# A nanobody against a Zetaproteobacteria toxin

A lysine stood out on one strand of the target, a toxin from Zetaproteobacteria, or possibly one domain of it. Its positive charge marked one end of a site that ran on across helices lined with hydrophobic and acidic side chains. Every structure and every effect on binding described here was computed, not measured.

Target sequence: MPACKVKLSDLAVADLVNIENYTAKTWGEAQADKYLAQLEQRINWLAGHVQLGRSREDIEYGLFSFPEGHHIVFYRLNGSLLEVARILHESMDVTQQLSS

Starting nanobody: QVQLVESGGGSVQAGGSLRLSCAASGRTDSIKFLAWFRQAPGKERENVAVIERKRGRTYYAESVKGRFTISRDNAKNTVYLQMNSLKPEDTAVYYCAANTRRFLLANYAENVDYWGQGTQVTVSS

Numbering runs sequentially along each chain rather than following an antibody scheme. In the starting model, the binder's Glu44 and Glu110 formed salt bridges with that lysine, target Lys5. The binder's third complementarity-determining loop, CDR3, supplied most of the other contacts, while its Arg55 in CDR2 paired with target Asp33. Each round mutated the baseline, the best design up to that point, and was compared with it.

## The binder's loops and the target's helices

From what the model said of round 1, R101K likely diminished binding. Binder Arg101 had rested against target Val13, and with lysine there the complex could not be placed reliably. The charge was unchanged, so arginine's reach or flat guanidinium group may have mattered in this setting. The starting design remained the baseline.

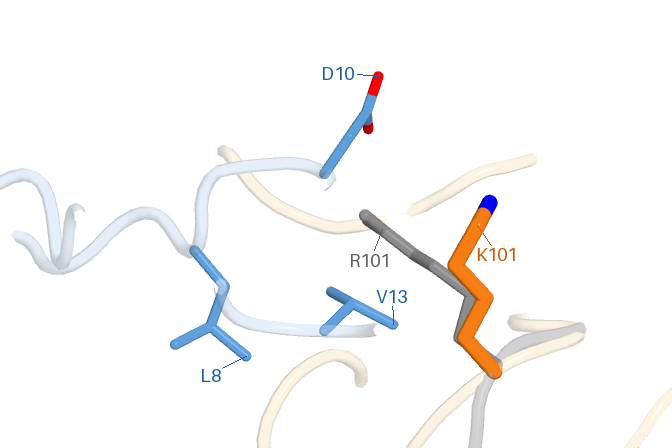
R101K overlaid on the baseline pose near target Leu8, Asp10 and Val13, with the old side chain gray, the new one orange and target residues blue. Only one of the repeated predictions is pictured each time, with dashes for its possible hydrogen bonds; the text follows the consensus of the predictions, so the two can differ.

For I31V in round 2, the model expected binding to hold. Neither isoleucine nor valine at this CDR1 position touched the target consistently, so removing one carbon apparently cost little. The mutation was not kept.

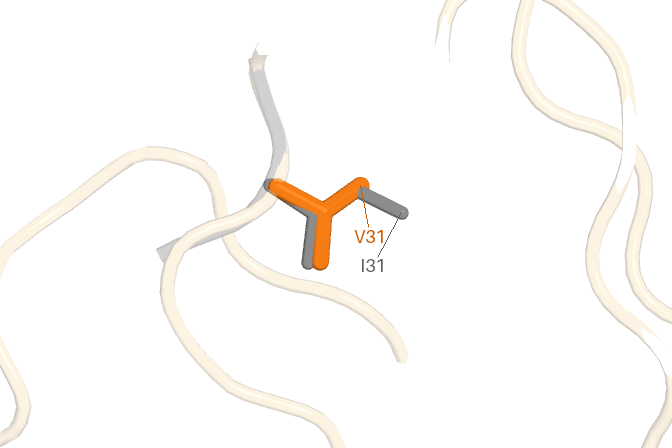
I31V, with no target residue near enough to draw.

Under R102T in round 3, predicted binding was far better. Binder Arg102 had formed salt bridges with target Glu20 and Asp33, whereas the short threonine packed against target Val13. Its neighbors shifted too: binder Lys54 paired with target Glu29, binder Arg101 paired with target Asp10, and binder Leu104 met target Leu16. The binder's Phe103 left target Leu16 and Glu40, and its Tyr108 stopped packing on target Asn44.

The long arginine had perhaps held the loop in a poorer fit despite its attractive charge. This variant became the baseline.

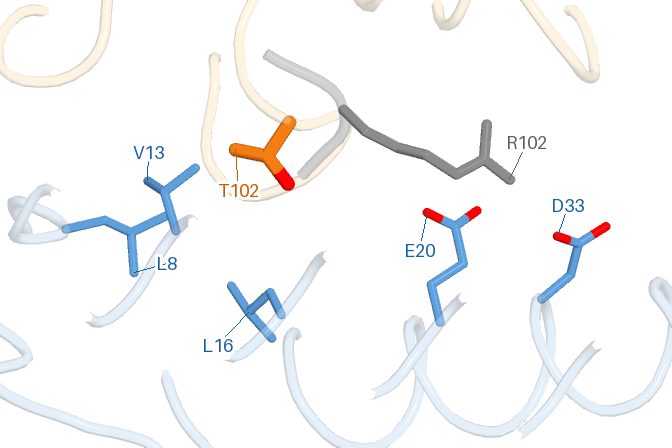
R102T among target Leu8, Val13, Leu16, Glu20 and Asp33.

With R53S and R101K together in round 4, the model suggested that the binder might well hold the target more avidly. Binder position 53, in CDR2, made no lasting contact before or after. Binder Lys101 preserved the salt bridge to target Asp10 but gave up the packing on target Val13.

These contacts did not explain the gain, and neither mutation could be credited alone. R101K had fared differently in round 1, which suggested that its effect depended on the surrounding residues. Both mutations entered the baseline.

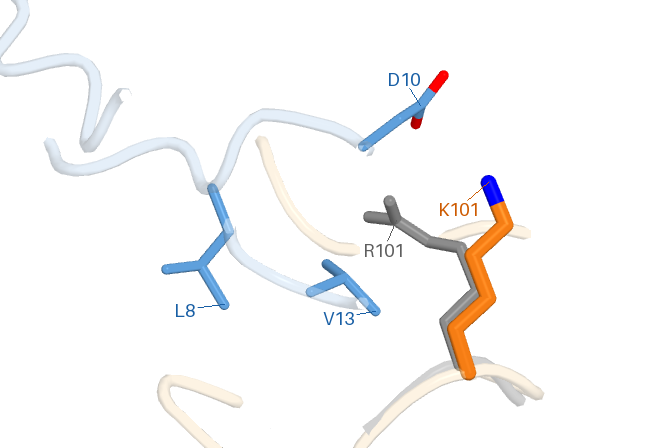
R101K beside target Leu8, Asp10 and Val13.

## The CDR3 surface and neighboring CDR2

It seemed in round 5 that Y108W left predicted affinity much lower. Binder Tyr108 had lain against target Lys5 and Val6 while hydrogen bonding to target Asn44. Tryptophan, with a larger ring system and no hydroxyl, gave no dependable model of the complex. It probably could not reproduce that combination of fit and polar contact, and tyrosine stayed.

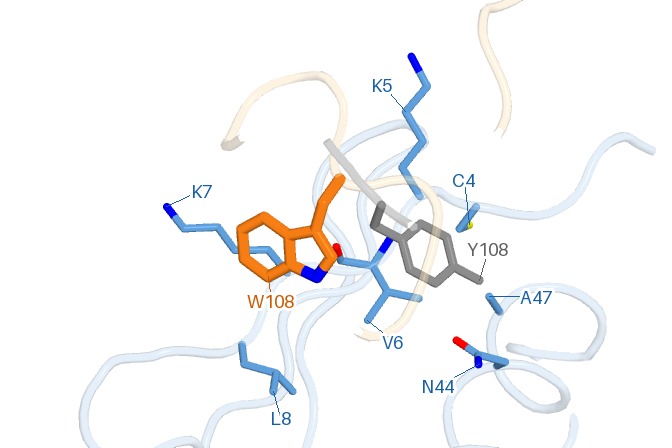
Y108W near target Lys5, Val6, Asn44 and Ala47.

According to the model, L104Y in round 6 likely had little effect on binding. Tyrosine at binder position 104 covered the same target residues as leucine, namely Leu16, Leu36 and Glu40, although binder Arg55 lost its packing against target Asp33. This patch appeared to accept an aromatic ring without rewarding it, so the baseline kept leucine.

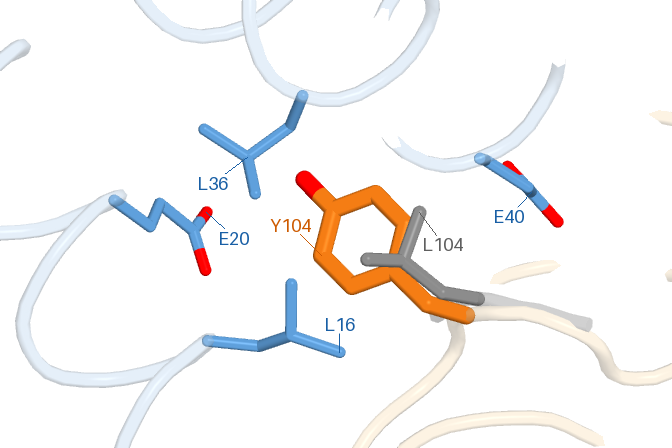
L104Y facing target Leu16, Glu20, Leu36 and Glu40.

For L105H and E110W in round 7, the model expected binding to fall steeply. Binder Leu105 had packed against target Leu8, Glu40 and Ile43, with a backbone hydrogen bond to Glu40, and binder Glu110 had lain along target Lys5 and Lys7. The variant's position on the target was uncertain. A polar histidine on a largely hydrophobic patch could have been responsible, as could replacing an acid beside two lysines with a bulky ring. Both mutations were dropped.

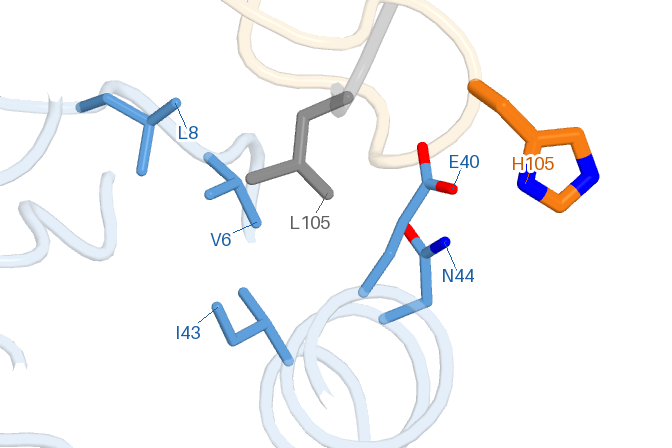
L105H superimposed on the baseline pose near target Leu8, Glu40 and Ile43.

Under K54F and T102R in round 8, computed binding was far worse. Binder Lys54 had formed salt bridges with target Glu20, Glu29 and Asp33, and phenylalanine made no regular contact in its place. The restored binder Arg102 paired with target Glu20 and Glu29, giving up threonine's contact with target Val13.

Several shifts from round 3 were also reversed. The binder's Phe103 returned to target Leu16 and Glu40, its Leu104 left target Leu16 and Leu36, and its Lys101 traded target Asp10 for Val13. The lost lysine and the rearranged loop might both have contributed, and the baseline was unchanged.

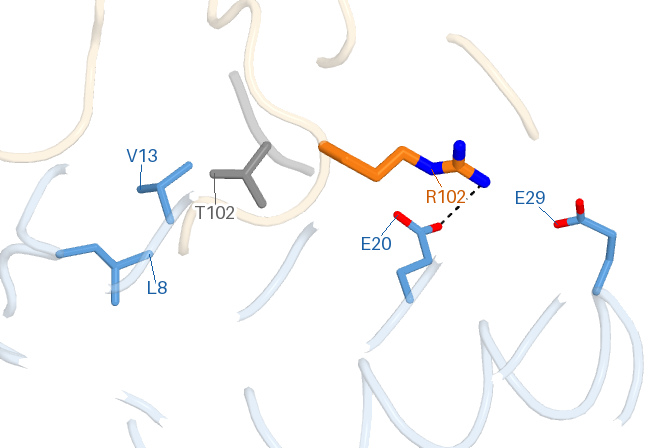
T102R with target Leu8, Val13, Glu20 and Glu29.

## Around the target's strand

With Y108N in round 9, the binder was predicted to hold the target far less avidly. No convincing complex emerged, and the mutation was discarded. Asparagine can form hydrogen bonds, but it was probably too short to cover target Lys5 and Val6 and also reach target Asn44, as binder Tyr108 had.

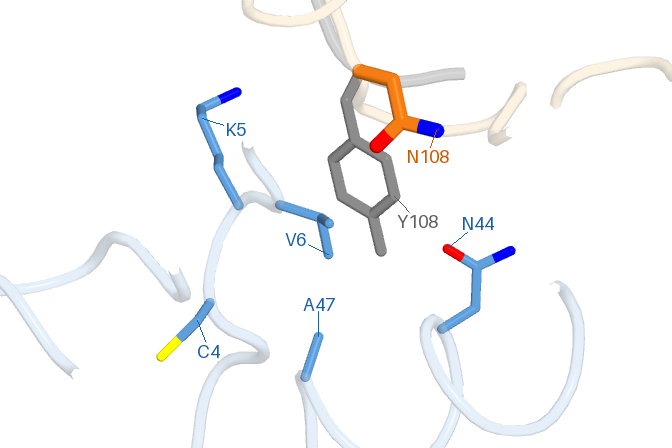
Y108N beside target Lys5, Val6 and Asn44.

It appeared in round 10 that N111L left modelled affinity much lower. Binder Asn111 had hydrogen bonded to the backbone of target Val6 and Leu8, and without it the binder had no well-defined placement. Leucine is similar in size but lacks the amide, so it presumably left those backbone groups without a partner. Asparagine was retained.

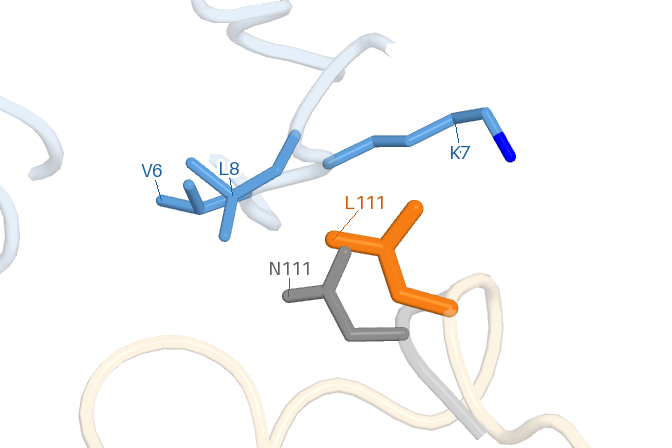
N111L laid over the baseline pose alongside target Val6, Lys7 and Leu8.

From what the model said of round 11, Y108S likely diminished binding greatly. The binding arrangement was again unresolved, and the mutation was set aside. Serine offered a hydroxyl, but it lacked the ring that had packed on target Lys5 and Val6 and presumably carried tyrosine's hydroxyl out to target Asn44.

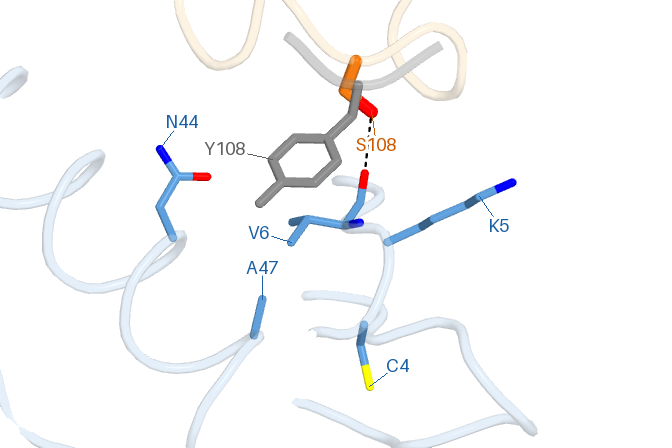
Y108S near target Lys5, Val6 and Asn44.

For R55Y and E110T in round 12, the model expected a sharp fall in binding. Binder Arg55 had packed against target Asp33 and formed a salt bridge with it, while binder Glu110 had flanked target Lys5 and Lys7. The variant could not be positioned with confidence. Each mutation removed a charge that complemented the nearby target surface, so either could have done the harm, and neither was kept.

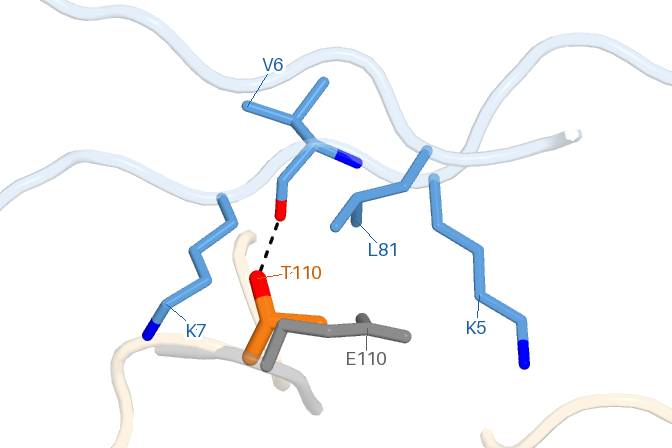
E110T next to target Lys5, Val6, Lys7 and Leu81.

Under R55S and N111Y in round 13, predicted binding was far worse. The pair removed the arginine that met target Asp33 and the amide that met the backbone of target Val6 and Leu8, and no reliable complex remained. Round 10 suggested that losing binder Asn111 might have been enough, leaving the share of R55S unknown. The baseline stood.

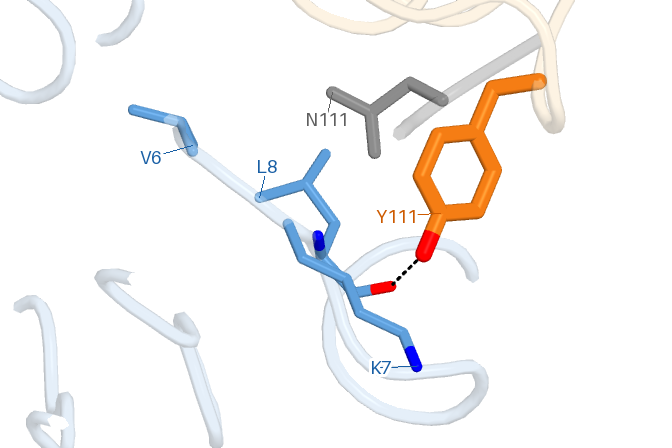
N111Y alongside target Val6, Lys7 and Leu8.

With L105Y in round 14, the modelled binder looked likely to hold the target much less avidly. Binder Leu105 had fitted among target Leu8, Glu40 and Ile43, but tyrosine yielded no trustworthy placement and was not adopted. Unlike neighboring position 104, this spot seemed to need a compact aliphatic side chain, a reading also consistent with the histidine of round 7.

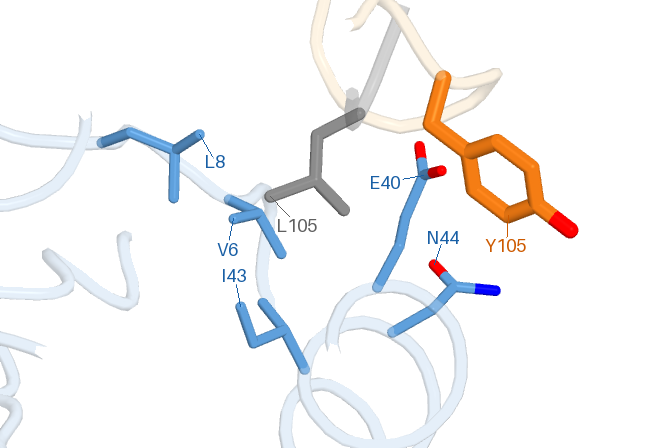
L105Y among target Leu8, Glu40 and Ile43.

It seemed in round 15 that K101F and Y108F together left predicted affinity far lower. The binder lost both the charge that had paired with target Asp10 and the hydroxyl that had presumably bonded to target Asn44, and its pose became uncertain. This round could not separate the two effects, and both mutations were discarded.

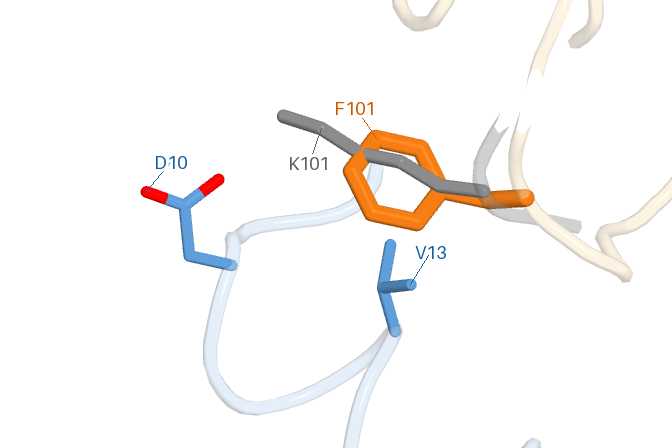
K101F overlaid on the baseline pose near target Asp10 and Val13.

By the model's account, Y108F alone in round 16 likely weakened binding severely. Phenylalanine kept a ring that could in principle pack on target Lys5 and Val6, yet it gave no dependable complex. Since only the hydroxyl was missing, the hydrogen bond to target Asn44 appeared important, and its loss could have accounted for round 15 as well. Binder Tyr108 stayed.

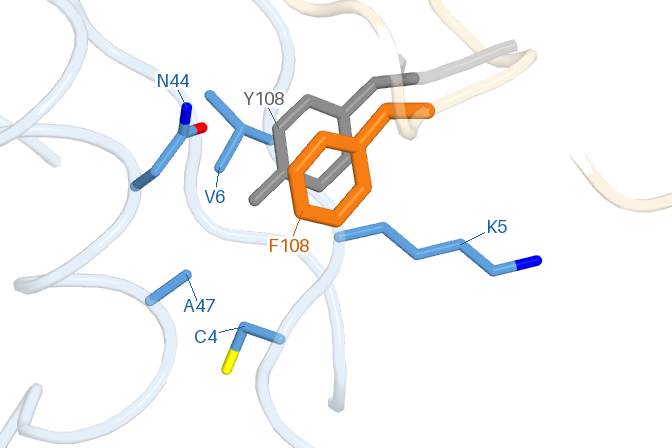
Y108F beside target Lys5, Val6 and Asn44.

## The helix-facing part of CDR3, and CDR1

For F103W in round 17, the model expected binding to rise. In the baseline, binder Phe103 only grazed target Glu20. Tryptophan hydrogen bonded to that glutamate, presumably through its indole NH, and packed against target Leu36. A large ring bearing a donor seemed well matched to a place where an acid lay beside a hydrophobic residue. This variant became the baseline.

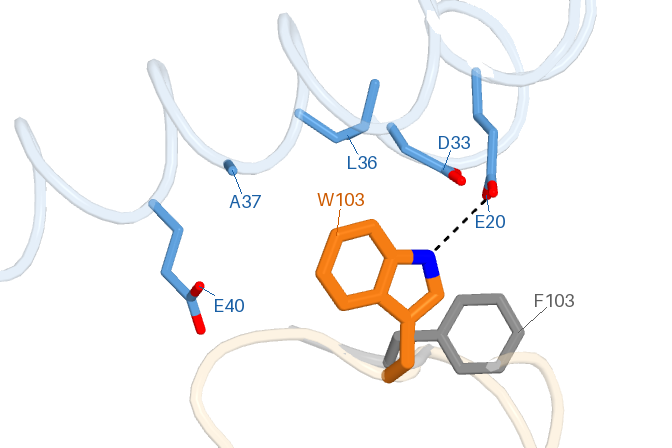
F103W near target Glu20, Asp33 and Leu36.

Under T102R in round 18, computed binding was far worse. Binder Arg102 regained its salt bridges with target Glu20 and Asp33, but threonine's packing on target Val13 was lost, along with the hydrogen bond from binder Trp103 to target Glu20. Arginine may have competed with tryptophan for that acid. As in round 3, salt bridges from this position went with the poorer prediction, and threonine was kept.

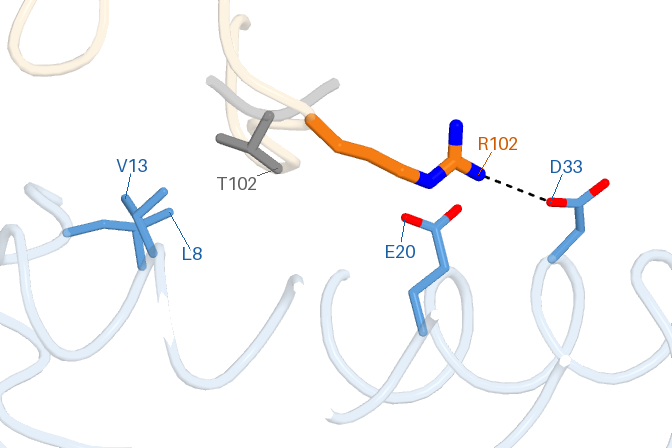
T102R among target Leu8, Val13, Glu20 and Asp33.

With S30D in round 19, the binder was expected to hold the target much as before. Neither serine nor aspartate at this CDR1 position engaged the target consistently, so the added charge probably had little to act on. The mutation was not carried forward.

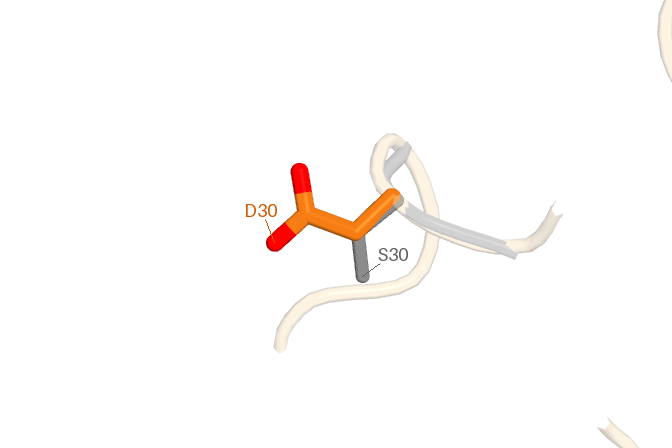
S30D, with no target residue within drawing range.

## The whole interface

The best design overall came from round 17 and carried R53S, R101K, R102T and F103W. Its predicted binding was far better than that of the starting nanobody, and its interface was modelled with confidence.

Final nanobody: QVQLVESGGGSVQAGGSLRLSCAASGRTDSIKFLAWFRQAPGKERENVAVIESKRGRTYYAESVKGRFTISRDNAKNTVYLQMNSLKPEDTAVYYCAANTKTWLLANYAENVDYWGQGTQVTVSS

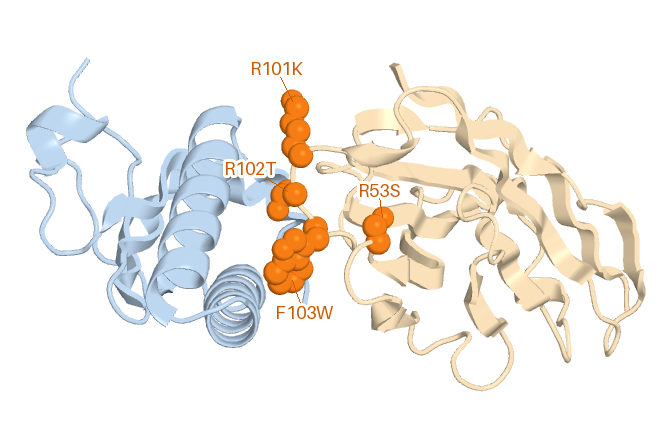
The final complex, with the target pale blue, the binder pale orange and side chains that differ from the start shown as orange spheres.

## What the target wants from a binder

Along the target's strand, the predictions favored precise polar contacts. Binder position 108 needed tyrosine, apparently for both its ring against target Lys5 and Val6 and its hydroxyl toward target Asn44. Binder position 111 favored asparagine, an amide partner for the backbone of target Val6 and Leu8.

Across the helices, they favored a small threonine at binder position 102 against target Val13, and tryptophan at 103 to serve both target Glu20 and Leu36. Binder position 104 accepted leucine or tyrosine over target Leu16 and Leu36, whereas 105 favored leucine against target Leu8 and Ile43.

Complementary charges framed these contacts, with binder Glu44 and Glu110 by the target's lysines and binder Lys54 and Arg55 by target Glu29 and Asp33. None was mutated alone, so their individual importance remained uncertain. The two CDR1 mutations made no appreciable difference.

Above all, the predictions argued against arginine at binder position 102, a ring at 105, and replacing the binder's Tyr108 or Asn111.